# Redesigning a minibinder for a protein-glutamate methylesterase

The target was the protein-glutamate methylesterase/protein-glutamine glutaminase from Actinomycetota.

Target sequence: MVPKCRGRAAGAVTVLTVDDQDVFRTALRELIAATPGFEQAGEAASGAEAIERAAELEPDVVLLDVRMPGMDGIETARRLNRLARPPLVVLISLDPTAAPTTECGAATFVTKQELSTARLHAIWTAHDGGGRPS

Starting binder sequence: MSPEERYKLEKLAEAAQGVLLYDRVLEGRPTRAELLSLNEDAFRKAPPSLFRYRDKILRSKDAKEVIENTKEFISALKEIIANN

A model of the two together, with the target as the first chain:
């Protein structure tokens, strides 16, 4: 039996994907499945659902669409940051000008064209390997 | 262009990008039928100015053509969004 390591050594990096478009969530599901060391924690179709599911599932990462009806990704990121165990928030959009200009708690912004298994892994590695500055 | 119209176009472009990501991740190749199925719901919402691009996708002969024609659709959308 392998000893259980503290932190996340026993399991994969868990991802909640948030996008109001079914087809993009389907593509994100396949992206996560193809990324070594990562697994899908769940999905959400809205900011409100994302906050609820993140509180339940405590994912390591949230891939979060910026432009959604009702609560957009920027406001969603702010609220995710207030959770007891805040996830690493990665904002995604087709439009590079949708990147936030003010603090919202997101670690980074990635265009949908840039998404890849390598990019996702690099984002996590930079976060996890760098430690947590206070 | 109204904020609501811009939003709809952006969401349409995002759905189309989802098809491209899906195809890219699954290198070993979604079929023509599978790719068209992913596009169909998103493209129902296309404005009339984009019908020729949507129709070209629907008439594609194989998966490669679906992808090529989806890229043209995205380019047309991006141009509209950028110019309005």

Every structure and effect described here came from computational prediction of the complex, and none was measured.

## Around target R67 and V23

Predicted affinity for the first design, E10Q+A15L, went down sharply. In the binder's first helix, E10 had formed a salt bridge with target R67, whereas the neutral glutamine found no lasting partner. Binder A15 had only grazed target Q21 and V23, and the leucine settled against V23. Binder Y7 also lost its hydrogen bond to target D20. Either replacement could have been responsible. The starting binder remained the template, the best design so far and the basis for the next.

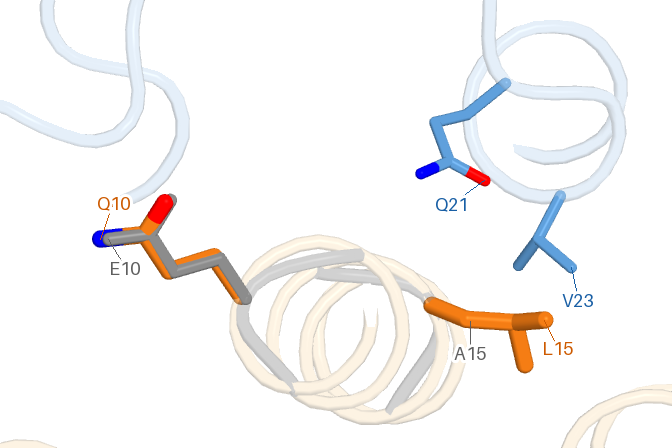
E10Q+A15L near target Q21 and V23, with the old binder laid onto the new pose, old side chains in gray, new ones in orange and target residues in blue. Each close-up shows one of several predicted models, with close polar atoms joined by dashes; a bond that most other predictions lack is treated as absent in the text.

Next came L38G, which greatly lowered the expected affinity relative to the template. L38, in the binder's second helix, had rested against target V23, and with glycine there the binder could not be placed reliably on the target. Glycine removes the hydrophobic side chain and also tends to loosen helices, so both effects may have contributed.

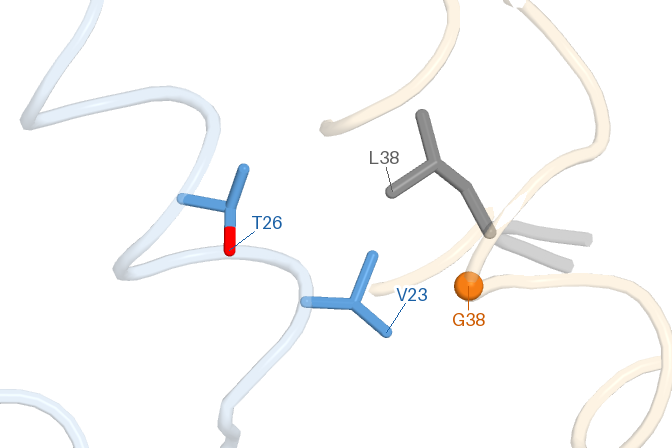
L38G beside target V23 and T26.

## From target L94 to the helix carrying A27

Following K78R, the modelled complex was about equally stable. K78, in the binder's fourth helix, had lain against target L94, while arginine only brushed L94 and Q113. The charge was preserved and the looser contact cost little, suggesting a peripheral position. The template kept its lysine.

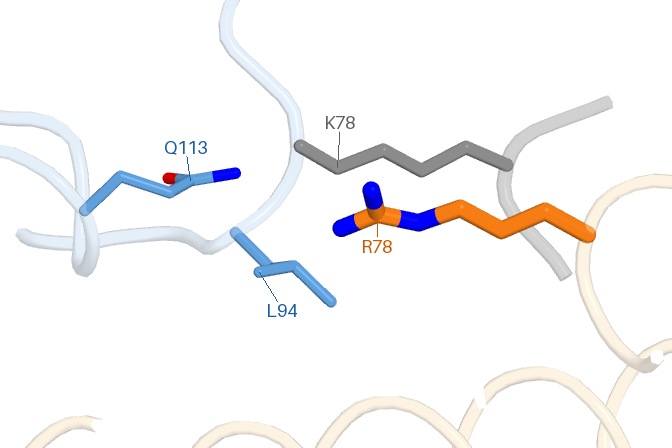
K78R with target L94 and Q113.

The predicted interaction made by A15L+Y22F lost much of the template's strength. Binder Y22 had covered target T26, A27 and E30, but the new design gave no dependable pose for comparison. Phenylalanine keeps the ring and drops the hydroxyl, while leucine adds bulk near target V23. A15L had now appeared in two poor designs, which made it suspect without isolating its effect.

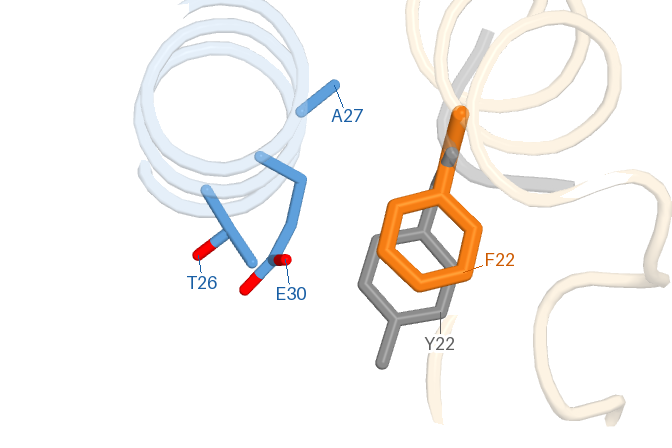
Y22F with target T26, A27 and E30.

## The acidic patch at target D20 and D65

Computed affinity for K11F+L38I went down. Binder K11 had made salt bridges with target D20 and D65, plus hydrogen bonds involving Q21 and the backbone of R67. Phenylalanine merely leaned on target Q21, and binder Y7 and E10 lost contacts too. Isoleucine at position 38 still reached target V23 and added T26. Removing a positive charge from an acidic patch seemed the likelier cause, although the replacements were not separated.

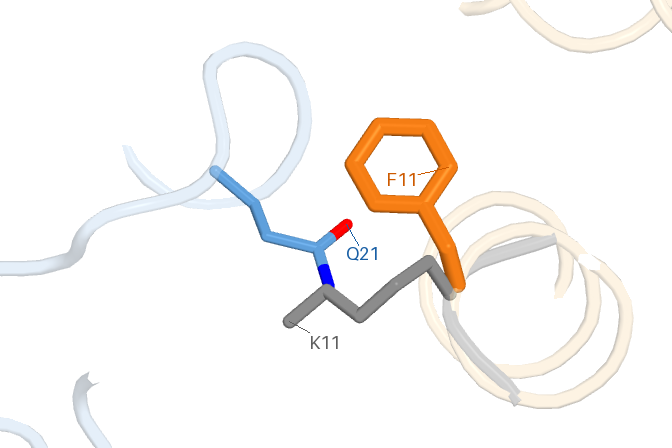
K11F beside target Q21, with the old binder laid onto the new pose.

The next design, E14K, had a far lower predicted affinity than the template. Binder E14 had formed a salt bridge with target K112 while sitting close to the like charges of D19, D20 and D65. Lysine paired with all three aspartates, but now faced the positive target K112. Meanwhile, binder K11 lost both salt bridges and its hydrogen bond to the target R67 backbone, which K14 took over. The two lysines apparently competed for one site, a reminder that new contacts can come at a neighbour's expense.

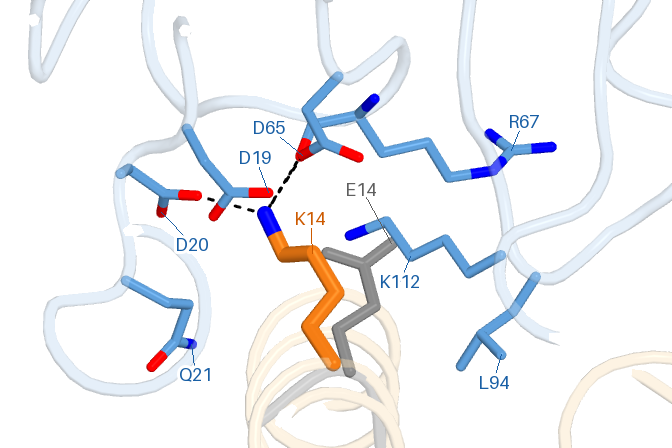
E14K among target D19, D20, D65, R67 and K112.

## Target L31 and the surface between V23 and L94

Following V25K, the modelled complex was much less stable. Binder V25 had nestled against target E30 and L31, and the lysine version had no trustworthy placement. Although a lysine could in principle pair with E30, the surface at L31 probably suited a compact nonpolar side chain better than a long charged one.

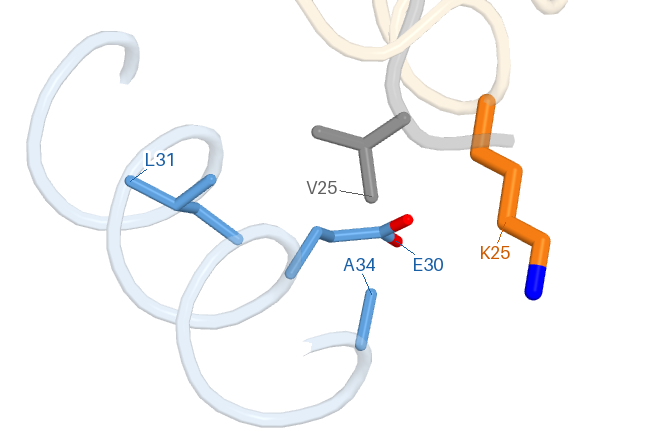
V25K near target E30, L31 and A34.

The computed interaction made by A15P+Q17T lost strength against the template. Proline contacted target V23, which alanine had only skimmed, and threonine kept the glutamine's contact with target L94 while trading Q113 for K112. Hydrogen bonds from binder Y7 to target D20 and from binder K11 to target Q21 disappeared. Proline lacks the backbone NH that a helix relies on and may have distorted this stretch, though the threonine could also have mattered.

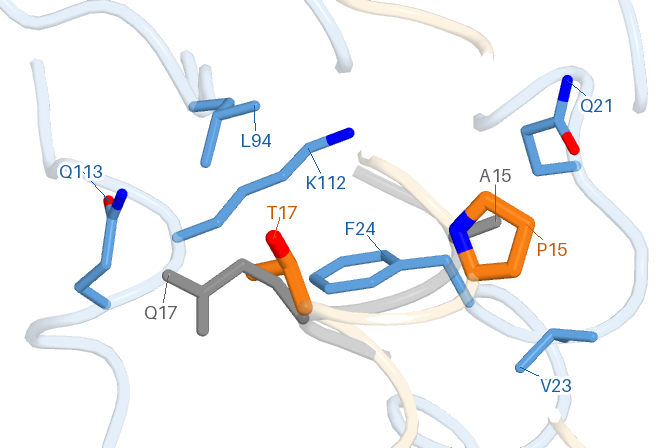
A15P+Q17T with target Q21, V23, L94, K112 and Q113.

## From the target's D20 loop to E30

Predicted affinity for E10D+K11N went down. The shorter aspartate scarcely reached target R67, with which binder E10 had formed a salt bridge. Asparagine hydrogen-bonded to target Q21 but lacked the lysine's salt bridges to D20 and D65. Both designs that removed the charge at position 11 had now fallen behind, consistent with a preference for a cation, although each carried a second replacement.

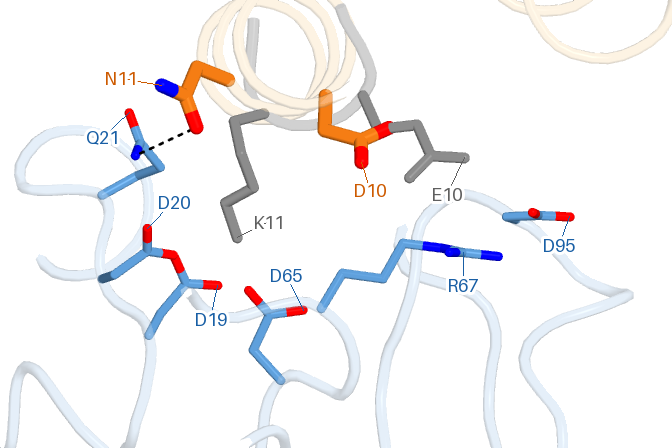
E10D+K11N near target D20, Q21, D65 and R67.

Then came Y7M+Y22E, for which the expected affinity was greatly lowered. Binder Y7 had hydrogen-bonded to target D20 and touched P69, and binder Y22 had spanned target T26, A27 and E30. No convincing arrangement of the new complex emerged. Methionine cannot reproduce the tyrosine's hydrogen bond, and glutamate at position 22 would bring a negative charge toward target E30, so either could have hurt. The template was still the starting binder.

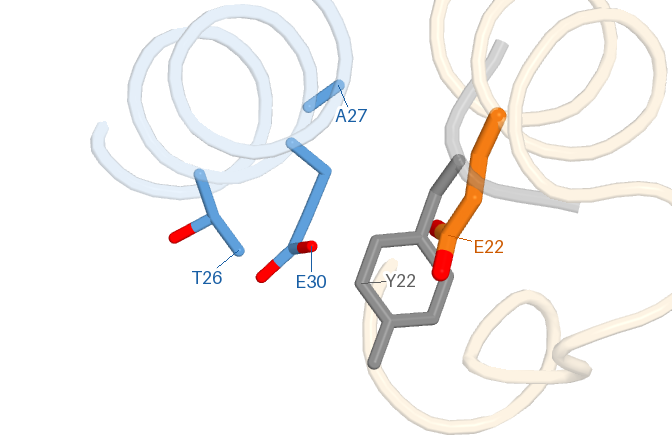
Y22E with target T26, A27 and E30.

## The nonpolar surface at target F24 and A27

Following L21M, the modelled complex was much more stable, and this design became the template. Binder L21 had contacted target F24, A27 and L115. Methionine kept the first two and reached L28 in place of L115, probably because its flexible, unbranched chain fitted further along the target helix.

The rest of the interface adjusted as well. Binder E14 gained a hydrogen bond to target Q21, and binder R24 gained one to the backbone of target K112. Binder Y7 loosened its hold on target D20 and P69, and binder E10 came away from target R67, so those contacts appeared dispensable in this pose.

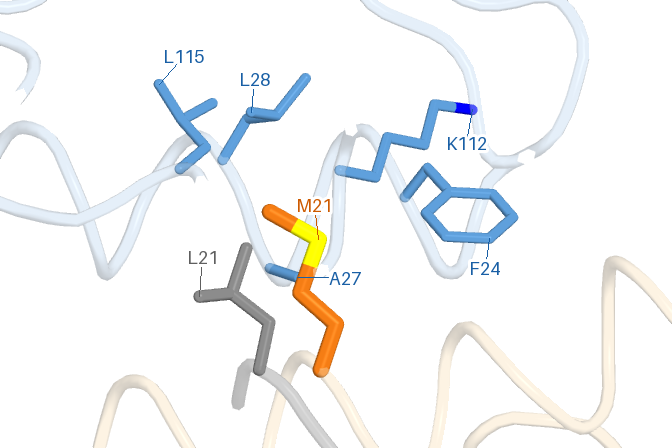
L21M among target F24, A27, L28 and L115.

The predicted interaction made by G18W+L38Y was far weaker than that of the new template. Binder G18 had sat just within reach of target V23, F24 and A27, while binder L38 lay against V23 and T26. With both aromatic rings present, the binding position became uncertain. Glycine may have allowed the helices to approach closely, leaving no room for tryptophan, though tyrosine could have caused crowding too.

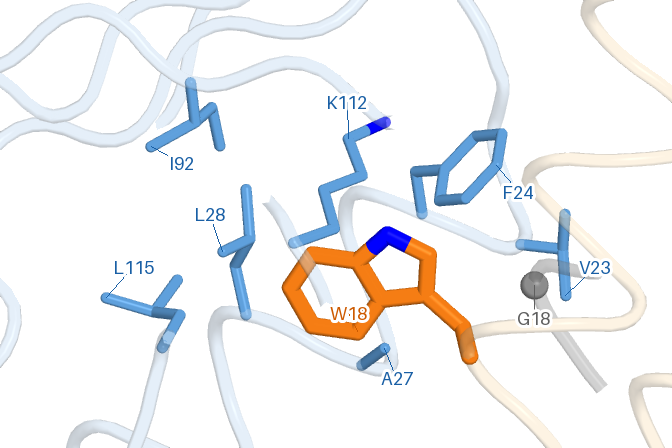
G18W with surrounding target residues, including V23, F24, A27 and L28.

## Charged partners at target E30 and D20

Computed affinity for L12I+L26R went up, and both replacements were carried forward. Binder position 12 had no persistent contact with the target before or after. In a binder loop, L26 had touched target E30, and arginine kept that contact while adding a salt bridge. This pairing offered the most visible explanation, but an effect of isoleucine within the binder could not be excluded.

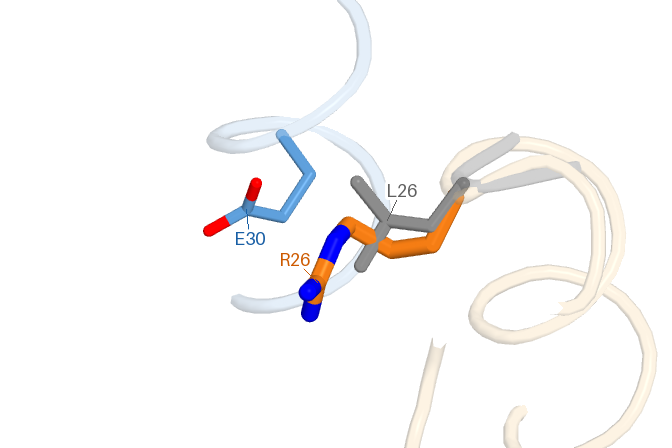
L26R beside target E30.

The next design, K11R+N39H, raised the predicted affinity and became the template. Like the lysine before it, binder R11 formed a salt bridge with target D20 and lay against Q21, while position 39 stayed clear of the target. Elsewhere, binder V25 shifted from target E30 to A27, binder E27 met target A34, and binder L38 picked up target T26. Binder R26 lost its salt bridge to target E30. The contacts suggested a small repositioning but did not reveal which replacement helped.

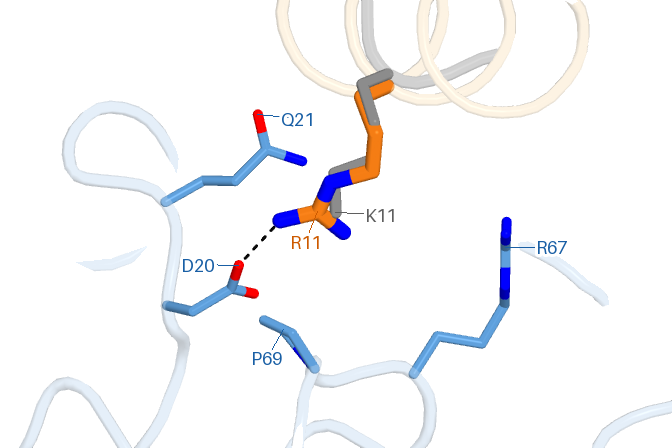
K11R near target D20, Q21, R67 and P69.

## Along the binder's first helix

Following E14Q+V19D, the modelled complex was far less stable. Glutamine kept the contact of binder E14 with target L94 but lost its hydrogen bond to Q21. Aspartate, like valine, only skirted target V23. Contacts from binder E27 to target A34 and from binder L38 to target T26 also vanished. The missing hydrogen bond or the new charge beside a nonpolar surface could each have unsettled the fit.

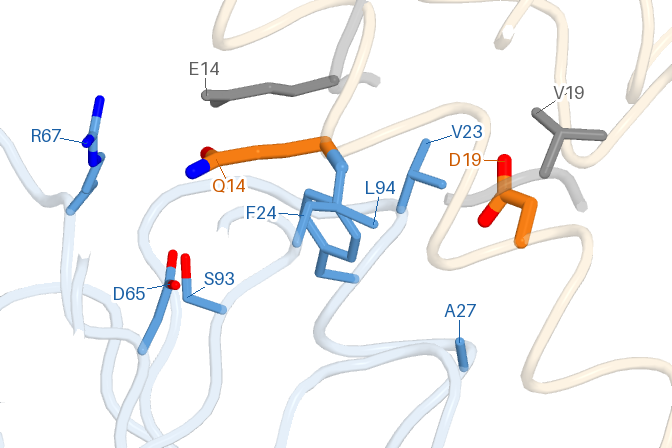
E14Q+V19D with target V23, F24, D65, R67 and L94.

The predicted interaction made by E10G+Y22V kept roughly the strength of the template, which was retained. Binder E10 no longer had a regular partner, and glycine found none. Valine preserved the tyrosine's contacts with target T26 and A27 but not E30. Binder V25 moved from target A27 back to E30, and binder E27 left target A34. An aromatic ring at position 22 therefore seemed unnecessary in this setting.

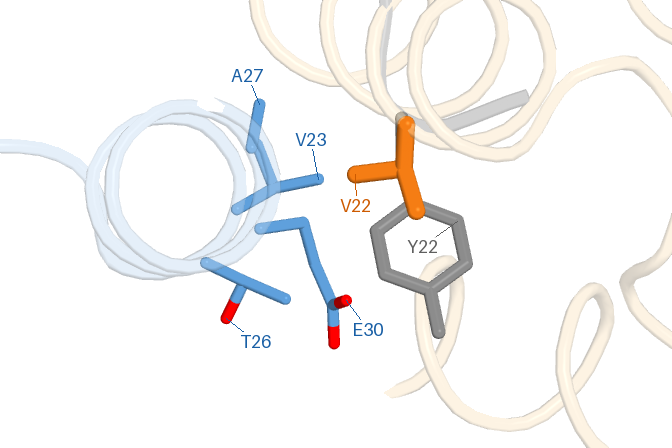
Y22V with target V23, T26, A27 and E30.

Expected affinity for Y7E+G18V went down steeply. Binder Y7 had been in only faint contact with target P69, as had binder G18 with target V23, F24 and A27, yet the new design yielded no reliable pose. This second poor result with a larger residue at position 18 fitted the idea of limited space. Repulsion between the new glutamate and the target's acidic patch was also possible.

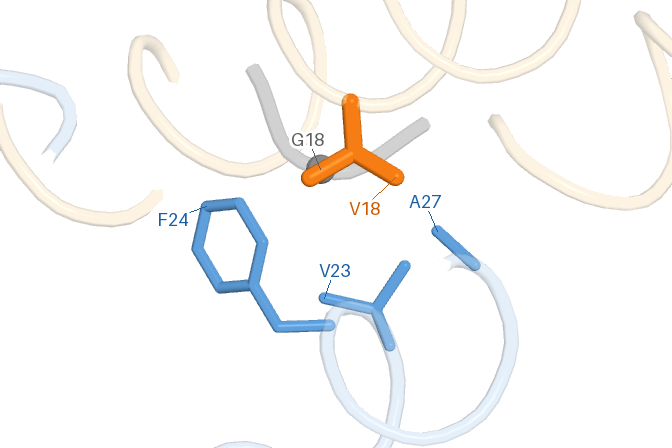
G18V facing target V23, F24 and A27.

## What this target wanted from a binder

The best design overall carried K11R+L12I+L21M+L26R+N39H. Its interface was modelled with confidence, and its predicted binding was far stronger than that of the starting binder.

Final binder sequence: MSPEERYKLERIAEAAQGVLMYDRVREGRPTRAELLSLHEDAFRKAPPSLFRYRDKILRSKDAKEVIENTKEFISALKEIIANN

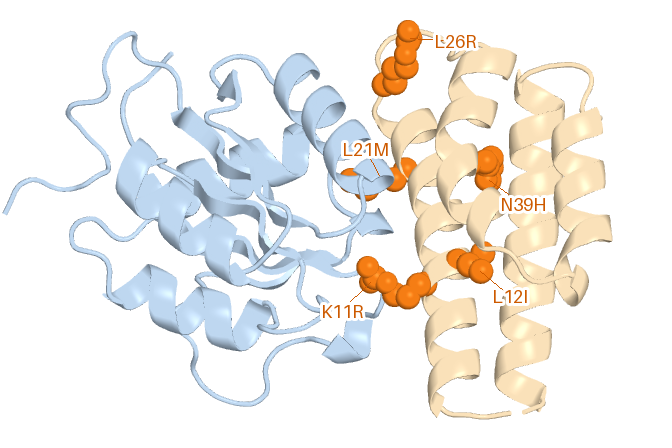
The whole final complex, with the target in pale blue, the binder in pale orange and side chains that differ from the start as orange spheres.

The predictions favored a nonpolar binder face against the target helix running from V23 to L31. Methionine at binder position 21, reaching target F24, A27 and L28, was the one gain traced to a single replacement. Around it, they favored hydrophobic side chains at binder V25 and L38, and accepted tyrosine or valine at position 22.

Polar contacts framed that face. The favored designs had a positive residue at binder position 11 for target D20, and glutamate at 14 beside target Q21. Binder Q17 lay against target L94, and binder R24 hydrogen-bonded to the target backbone at K112, Q113 and L115. In the binder loop, R26 and E27 extended the interface to target E30 and A34.

The predictions argued most directly against lysine at binder positions 14 or 25 and glycine at 38. Less certainly, because the replacements came in pairs, they discouraged enlarging G18, placing leucine or proline at 15, removing the charge at 11 or 14, and introducing acidic residues at 7, 19 or 22.